# Substitutions in a minibinder against a Catenuloplanes anti-anti-sigma factor

The target is an anti-anti-sigma factor from Catenuloplanes, or possibly one domain of it.

Target sequence: MPADARAEFVMDLVSRLPEPERTLVTLRRSGVGEAEIAARLGLTPEQASQSLTRAFAWLRRAMLAETVPDWSGAWGLRIGTEFTAPAEVRLTVTGEIDRDNAAELGECVLAALGAELRPAVLTLDLAGVPLLDVAAARVLRAASEAAASRGTRIELVRMSPAVRAALRVCGLDPLVRD

Starting minibinder: MEEDEDFDFDDEEDEEKVSYLIAKAFLKEFEKEFKKLSPEKKEEIIKALEFMLENHDFEGSKAYKEFYEKLK

This is the structural model for those sequences.
Amino acid sequence: MPADARAEFVMDLVSRLPEPERTLVTLRRSGVGEAEIAARLGLTPEQASQSLTRAFAWLRRAMLAETVPDWSGAWGLRIGTEFTAPAEVRLTVTGEIDRDNAAELGECVLAALGAELRPAVLTLDLAGVPLLDVAAARVLRAASEAAASRGTRIELVRMSPAVRAALRVCGLDPLVRD
Amino acid sequence: MEEDEDFDFDDEEDEEKVSYLIAKAFLKEFEKEFKKLSPEKKEEIIKALEFMLENHDFEGSKAYKEFYEKLK
Repeated sequence: MPADARAEFVMDLVSRLPEPERTLVTLRRSGVGEAEIAARLGLTPEQASQSLTRAFAWLRRAMLAETVPDWSGAWGLRIGTEFTAPAEVRLTVTGEIDRDNAAELGECVLAALGAELRPAVLTLDLAGVPLLDVAAARVLRAASEAAASRGTRIELVRMSPAVRAALRVCGLDPLVRD
Repeated sequence: MEEDEDFDFDDEEDEEKVSYLIAKAFLKEFEKEFKKLSPEKKEEIIKALEFMLENHDFEGSKAYKEFYEKLK
């Protein structure tokens, strides 16, 4: 064999998926239809379709992470909370915010707003966020409104040019602070 | 209307339009990085796009289809 096992770029991306998404995509790549995939995995057709949609959205993001410098491409969402000053809270957001996990971000914001401290400023650090879709934008809009009703200003910091562009499309650029 | 700044996502068509515009804006920035890639890496990305677009729709896929067609 003159070429060592040359991994296809697509197969490398697929290998980074968690289960069951990795199996679903592998079967799809092999030409197995969605109905048969659902049957094999004990899923309804809707469950299989939703899982495939998540998986392909993730593959898109992972592919883009290979192109964008300093992007980890980590699967899932992680949020750290830090009380940085007497009236300031910082949420460090890492990973992809999507339809499946956007509510988690919303819950973390509400928890921060409801803390006994009651911050004047809530900062969302987006350095670890490679992509932002409409579900994330909807949550951020709602978070801004909830914060305002409590006298808290939300500020978005450290976003990539791509995330900044998405925020502008969604009318959230007034929240951006550099 | 009490909250009219919610991206007009009252129905699927409005959400799809905003998703398309988000994807378009992202791809404009992504293209800047894409152009810096080696020819081999560009081909890998194009093949990955082709695979994804042929197998399942995803949020904003219409914009990605347009981007792919521009590249091939």

All structures and binding changes here are computed predictions, not laboratory measurements.

## Step 1: Ala48Val and His56Met

Binder Ala48, in helix 2, rests against target Phe9 and Met63. Loop residue His56 hydrogen-bonds to target Glu34, Ser49 and Thr53. Do valine and methionine serve better?

Result: The prediction is essentially unchanged, so the starting design remains the parent sequence, the best so far. Val48 touches only target Phe9, while Met56 lies against target Val25, Ala55, Phe56 and Leu59. Hydrophobic contact may offset the lost hydrogen bonds.

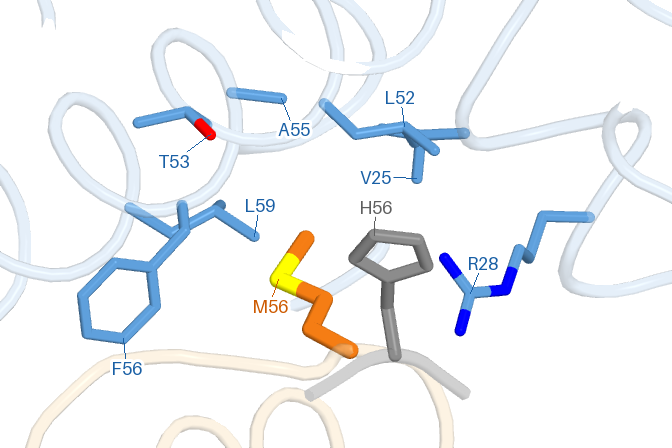
His56Met near target Val25, Phe56 and Leu59, with the old side chain gray, the new one orange and target residues blue. Throughout, dashed lines are the polar contacts of just the one model drawn; the description keeps to bonds found in a majority of the models.

## Step 2: Glu15Lys and His56Met

Binder Glu15, in helix 1, forms salt bridges with target Arg99 and Arg138. What if its charge is reversed while the hydrogen-bonding His56 again becomes methionine?

Result: The variant scores level with the parent sequence and is not kept. Lys15 faces the like charge of target Arg99, and Met56 touches target Leu52, Thr53 and Phe56. The salt bridges appear dispensable here.

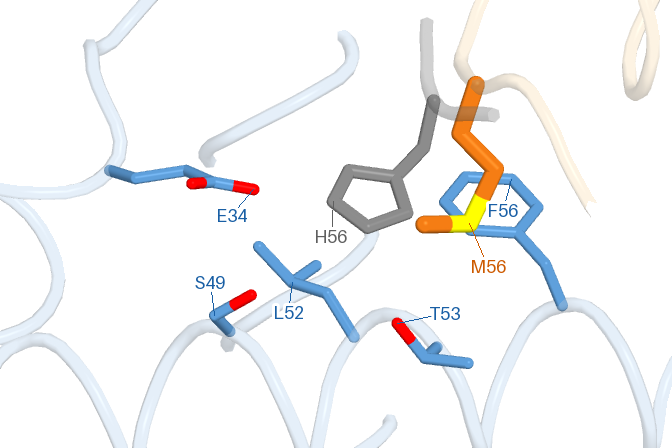
His56Met beside target Leu52, Thr53 and Phe56.

## Step 3: Phe9Ile and Asp57Lys

In the binder's opening loop, Phe9 lies on target Val134 and Arg138. Asp57, in a later loop, grazes target Thr53. How do isoleucine and lysine fare?

Result: This design is predicted to bind better and becomes the parent sequence. Ile9 keeps the old partners, adds target Ala137, Arg141 and Cys170, and hydrogen-bonds through its backbone to Arg138. Lys57 makes no lasting contact, so a snugger fit of the branched isoleucine is the likelier cause, though neither substitution is tested alone.

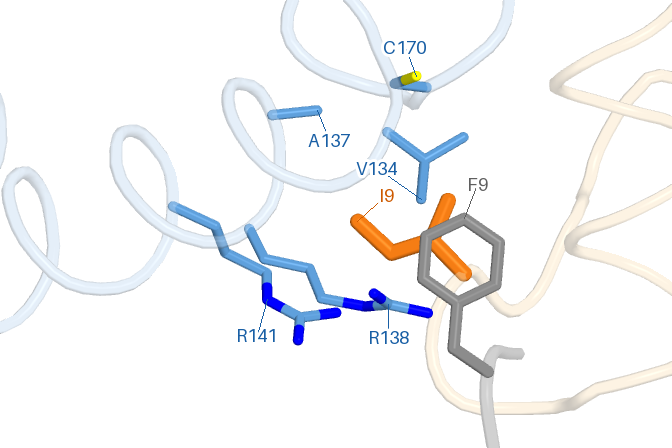
Phe9Ile among target Val134, Ala137, Arg138, Arg141 and Cys170.

## Step 4: Glu5Asn, Phe26Trp and Glu43Arg

Binder Phe26, in helix 1, nestles against target Leu64, Pro130 and Leu131. Glu43 touches target Arg6, and Glu5 has no stable partner. Does a larger ring, with two acids removed, help?

Result: The prediction hardly moves, and the parent sequence stays. Trp26 retains those contacts, reaches target Ala162 and hydrogen-bonds to the Pro130 backbone. Neither Asn5 nor Arg43 engages the target. The site seems to have room for a larger aromatic.

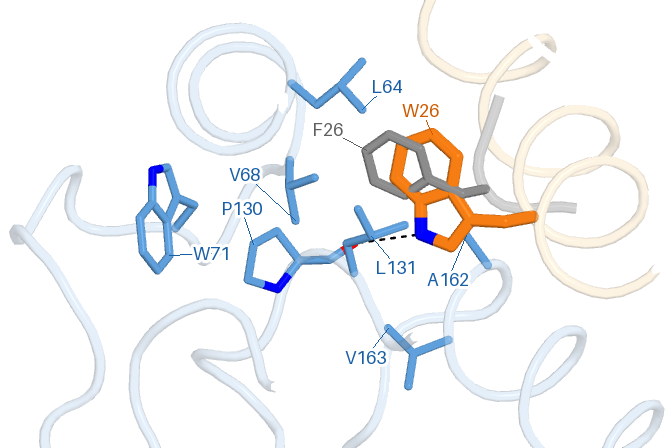
Phe26Trp with target Leu64, Pro130, Leu131 and Ala162.

## Step 5: Glu5Lys, Asp6Val and Glu44Met

Binder Glu5 and Asp6 have no firm hold on the target, while Glu44, in helix 2, meets target Phe9. What follows from replacing all three acids?

Result: The variant comes out ahead in the prediction, and all three substitutions carry forward. Met44 contacts target Phe9 and Thr67, Val6 reaches target Gly171, and Lys5 brushes target Val169. Binder Phe7 also gains a backbone-to-backbone hydrogen bond with Val169. A nonpolar neighbour for the target's ring and a better anchored loop may both contribute.

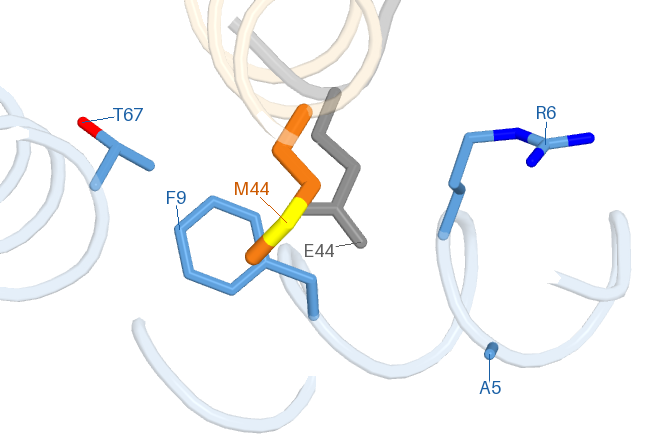
Glu44Met near target Phe9 and Thr67.

## Step 6: Glu3Pro, Lys47Glu and Phe51Leu

In helix 2, binder Phe51 sits among target Val10, Val14, Val25, Arg29 and Phe56. Lys47 skims target Val10, and Glu3 has no regular partner. How does this trio of substitutions compare?

Result: It scores far below the parent sequence and is dropped. Glu47 gains a salt bridge with target Arg6, but Leu51 loses target Val10, Val25 and Phe56 while adding Leu59. Leucine probably underfills the pocket, although the other substitutions may share the blame.

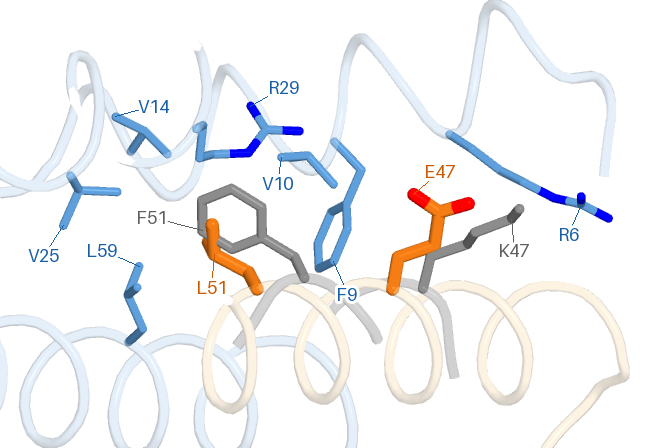
Phe51Leu and Lys47Glu with target Arg6, Val10, Val14, Val25 and Arg29.

## Step 7: Ser19Glu and Glu29Ile

Along helix 1, binder Ser19 just reaches target Val134, and Glu29 leans on target Pro161 and Ala162. What happens when one gains a charge and the other loses it?

Result: Predicted binding is much worse, so neither is kept. Glu19 pairs with target Arg99, while Ile29 holds only Ala162. Binder Phe26 also loses target Pro130, suggesting that helix 1 sits less well.

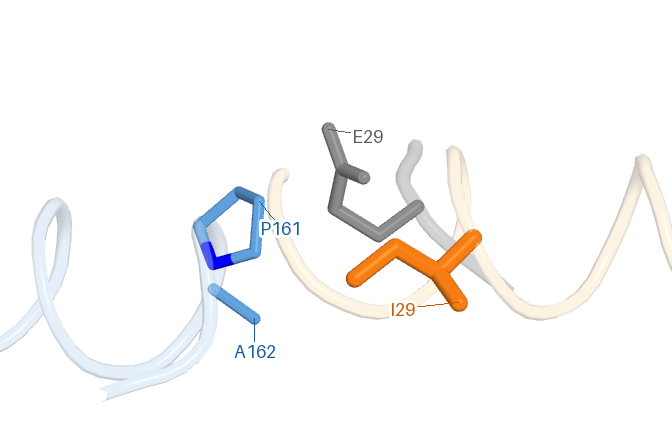
Glu29Ile beside target Pro161 and Ala162.

## Step 8: Phe26Val and Met52Val

Binder Phe26 now contacts target Leu64, Trp71, Pro130 and Leu131. Met52, in helix 2, spans target Phe56, Leu59, Arg60 and Met63. Can valine stand in for both?

Result: The design comes out behind in the prediction and is set aside. Val26 touches only target Leu131 and Ala162, and Val52 only target Phe56. Valine is hydrophobic but probably too short to fill these sites.

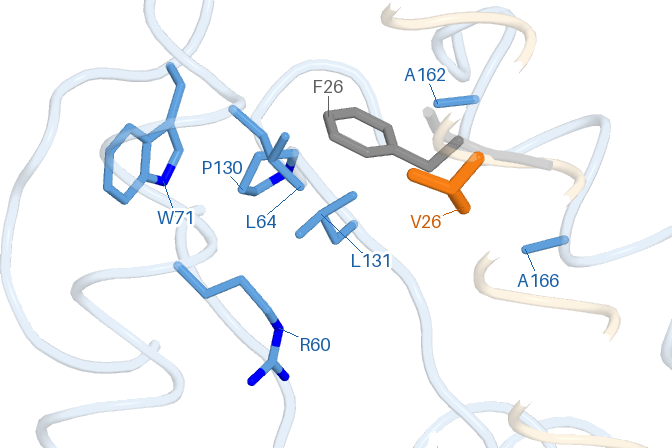
Phe26Val amid target Leu64, Trp71, Pro130, Leu131 and Ala162.

## Step 9: Phe7Tyr, Val18Ala and Glu33Ala

Binder Phe7 pairs its backbone with target Val169. In helix 1, Val18 touches target Val134, and Glu33 has no steady partner. What do an added hydroxyl and two alanines bring?

Result: The variant scores above the parent sequence and replaces it. Tyr7 keeps the same contacts, while Ala18 and Ala33 only graze the target. Binder Glu29 gains a hydrogen bond to the backbone of target Ala162, and binder Tyr64 gains one to target Arg60. Contacts at the substituted positions do not explain the improvement, though alanine may stabilize the helix.

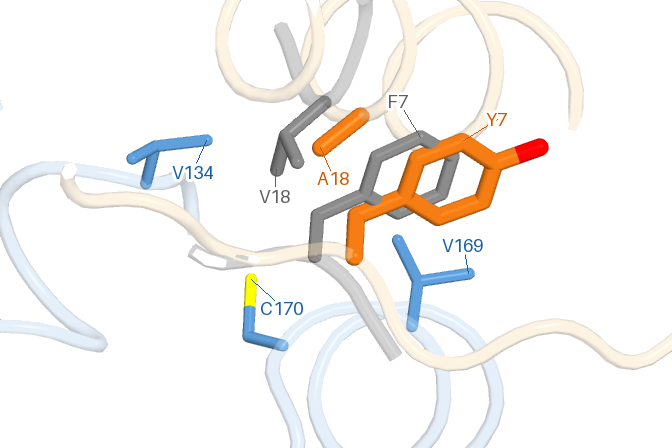
Phe7Tyr and Val18Ala near target Val134, Val169 and Cys170.

## Step 10: Phe30Leu, Leu37Val and Glu40Phe

Binder Phe30, in helix 1, covers target Leu64 and Val68, and Leu37 in the following loop also meets Val68. Glu40 makes no lasting contact. Do two smaller side chains and a new ring matter?

Result: The prediction is about even, leaving the parent sequence in place. Leu30 touches target Leu64 and Trp71, Val37 keeps Val68, and Phe40 finds no partner. Smaller nonpolar residues seem adequate at 30 and 37.

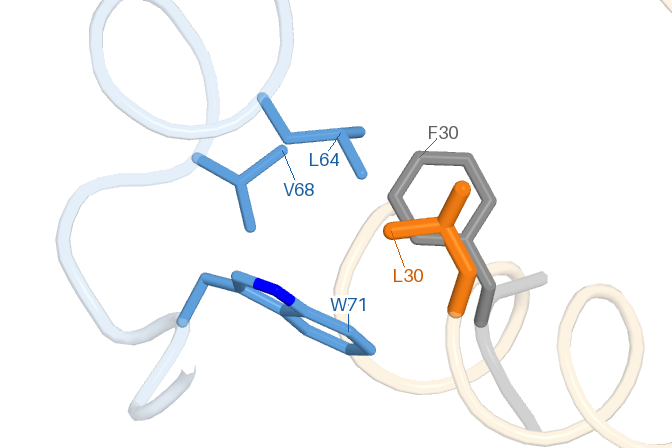
Phe30Leu with target Leu64, Val68 and Trp71.

## Step 11: Glu3Pro, Phe26Val and Lys41Arg

Binder Lys41, in helix 2, hydrogen-bonds to the backbone of target Glu66 and touches Thr67. Phe26 occupies its hydrophobic site, and Glu3 is unengaged. What does substituting all three do?

Result: The design is predicted to bind far worse and is discarded. Arg41 forms a salt bridge with target Glu66, but Val26 loses target Leu64 and Pro130, and binder Met44 and Ile45 leave Thr67. Lost packing plausibly outweighs the new charge pair.

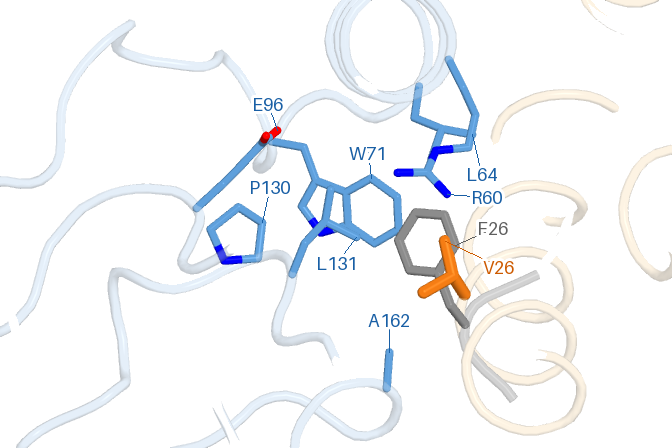
Phe26Val near target Leu64, Trp71, Pro130 and Leu131.

## Step 12: Leu37His and Lys41Arg

Binder Leu37 rests on target Val68, close to where Lys41 meets target Glu66 and Thr67. Do histidine and arginine suit this stretch?

Result: The pair scores below the parent sequence and is not adopted. His37 hydrogen-bonds to the backbone of target Thr67, and Arg41 adds a salt bridge with Glu66. However, binder Glu29 loses target Pro161 and Ala162, so the local gains may come at the expense of helix 1.

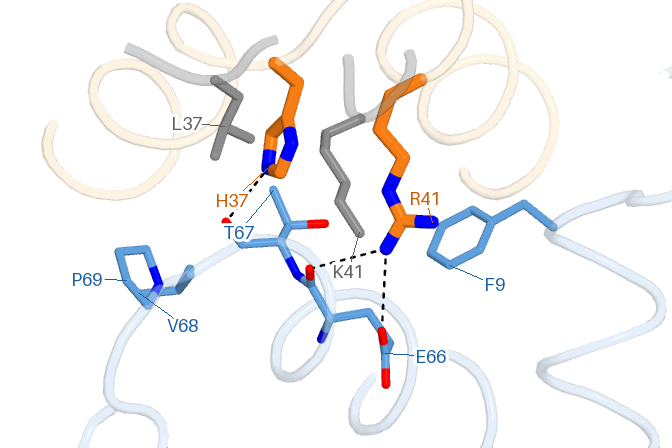
Leu37His and Lys41Arg beside target Glu66, Thr67 and Val68.

## Step 13: Glu15Lys, Phe26Val and Lys47Glu

Binder Glu15 pairs with target Arg99 and Arg138, Lys47 touches target Arg6, and Phe26 reaches from target Leu64 to Leu131. How do two charge reversals combine with valine?

Result: Predicted binding is worse, and the parent sequence stands. Lys15 forfeits its salt bridges, Glu47 gains one with Arg6, and Val26 retains only target Trp71 and Leu131. Since Glu15Lys is tolerated in step 2, the missing ring is a likelier cause.

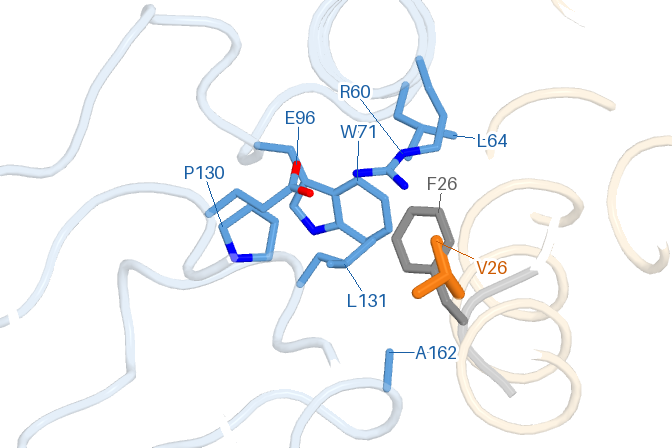
Phe26Val with target Leu64, Trp71 and Leu131.

## Step 14: Ala18Glu, Glu29Pro and Ala33Thr

Binder Ala18 lightly contacts target Val134 and Val169, Ala33 brushes target Val68, and Glu29 holds target Pro161 and Ala162. How does helix 1 take these substitutions?

Result: The variant falls far behind in the prediction and is dropped. Glu18 forms salt bridges with target Arg138 and Arg141, Pro29 keeps only Ala162, and Thr33 meets target Thr67. The binder shifts, and its opening loop loses target Val169 and Gly171. Proline, lacking a backbone amide hydrogen, may distort the helix.

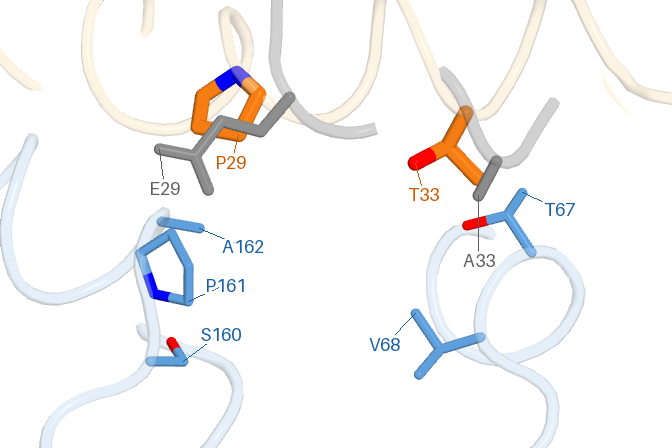
Glu29Pro and Ala33Thr near target Thr67, Val68, Pro161 and Ala162.

## Step 15: Asp4Asn and Phe26Val

Binder Asp4 has no stable contact, whereas Phe26 lies against target Leu64, Trp71, Pro130 and Leu131. What if valine comes with only this mild loop substitution?

Result: The design is predicted to bind worse and is not retained. Asn4 skims target Arg168, and Val26 again loses Leu64 and Pro130. Although not an isolated test, this is the clearest sign that position 26 needs bulk.

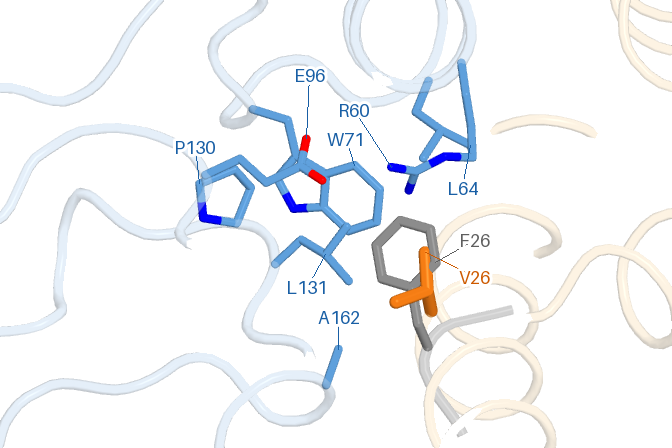
Phe26Val among target Leu64, Trp71, Pro130 and Leu131.

## Step 16: Ile9Val, Glu29Leu and Ala48Arg

Binder Ile9 fits among target Val134, Ala137, Arg138, Arg141 and Cys170. Glu29 contacts target Pro161 and Ala162, and Ala48 faces target Met63. How do valine, leucine and arginine compare?

Result: Together they score far below the parent sequence, which is kept. Val9 loses Ala137 and Arg141, and Leu29 loses Pro161 and the hydrogen bond to Ala162. Arg48 forms salt bridges with target Asp12 and Glu66 but approaches the positive Arg16. Thinner packing, crowding or repulsion could each contribute.

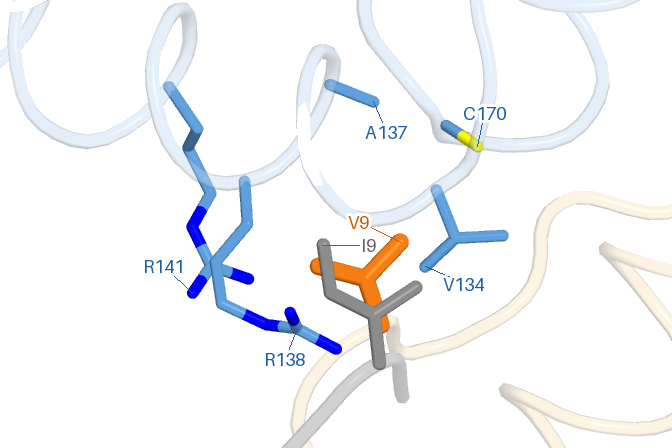
Ile9Val with target Val134, Ala137, Arg138, Arg141 and Cys170.

## The final design

The best design comes from step 9 and is predicted to bind far better than the start. It carries Glu5Lys, Asp6Val, Phe7Tyr, Phe9Ile, Val18Ala, Glu33Ala, Glu44Met and Asp57Lys.

Final sequence: MEEDKVYDIDDEEDEEKASYLIAKAFLKEFEKAFKKLSPEKKEMIIKALEFMLENHKFEGSKAYKEFYEKLK

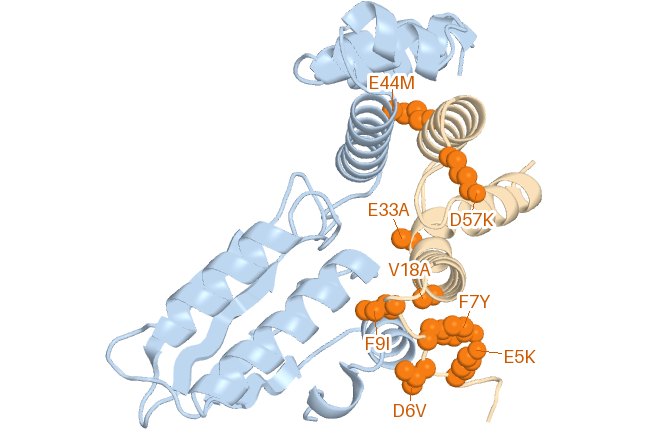
The final complex, with the target pale blue, the binder pale orange and side chains that differ from the start as orange spheres.

## What does this target want from a binder?

The predictions favor well-filled hydrophobic sites, though the grouped substitutions make each preference an inference. Binder position 26 suits a large aromatic, either phenylalanine or tryptophan. In helix 2, the favored design has bulky Phe51 and long Met52 around target Phe56, Met44 against target Phe9, and a small residue at 48. In the opening loop, it has Ile9 near target Ala137, Val6 on target Gly171, and the backbone of residue 7 paired with target Val169.

The predictions also favor keeping binder Glu29 against target Pro161 and Ala162, since every variant replacing it falls far behind. Binder positions 15, 30 and 56 look more forgiving, and 37 accepts a smaller nonpolar residue.

They argue against shrinking residues 26, 51 or 52, placing proline within helix 1, and trading packing for salt bridges, which repeatedly appear in designs predicted to bind worse.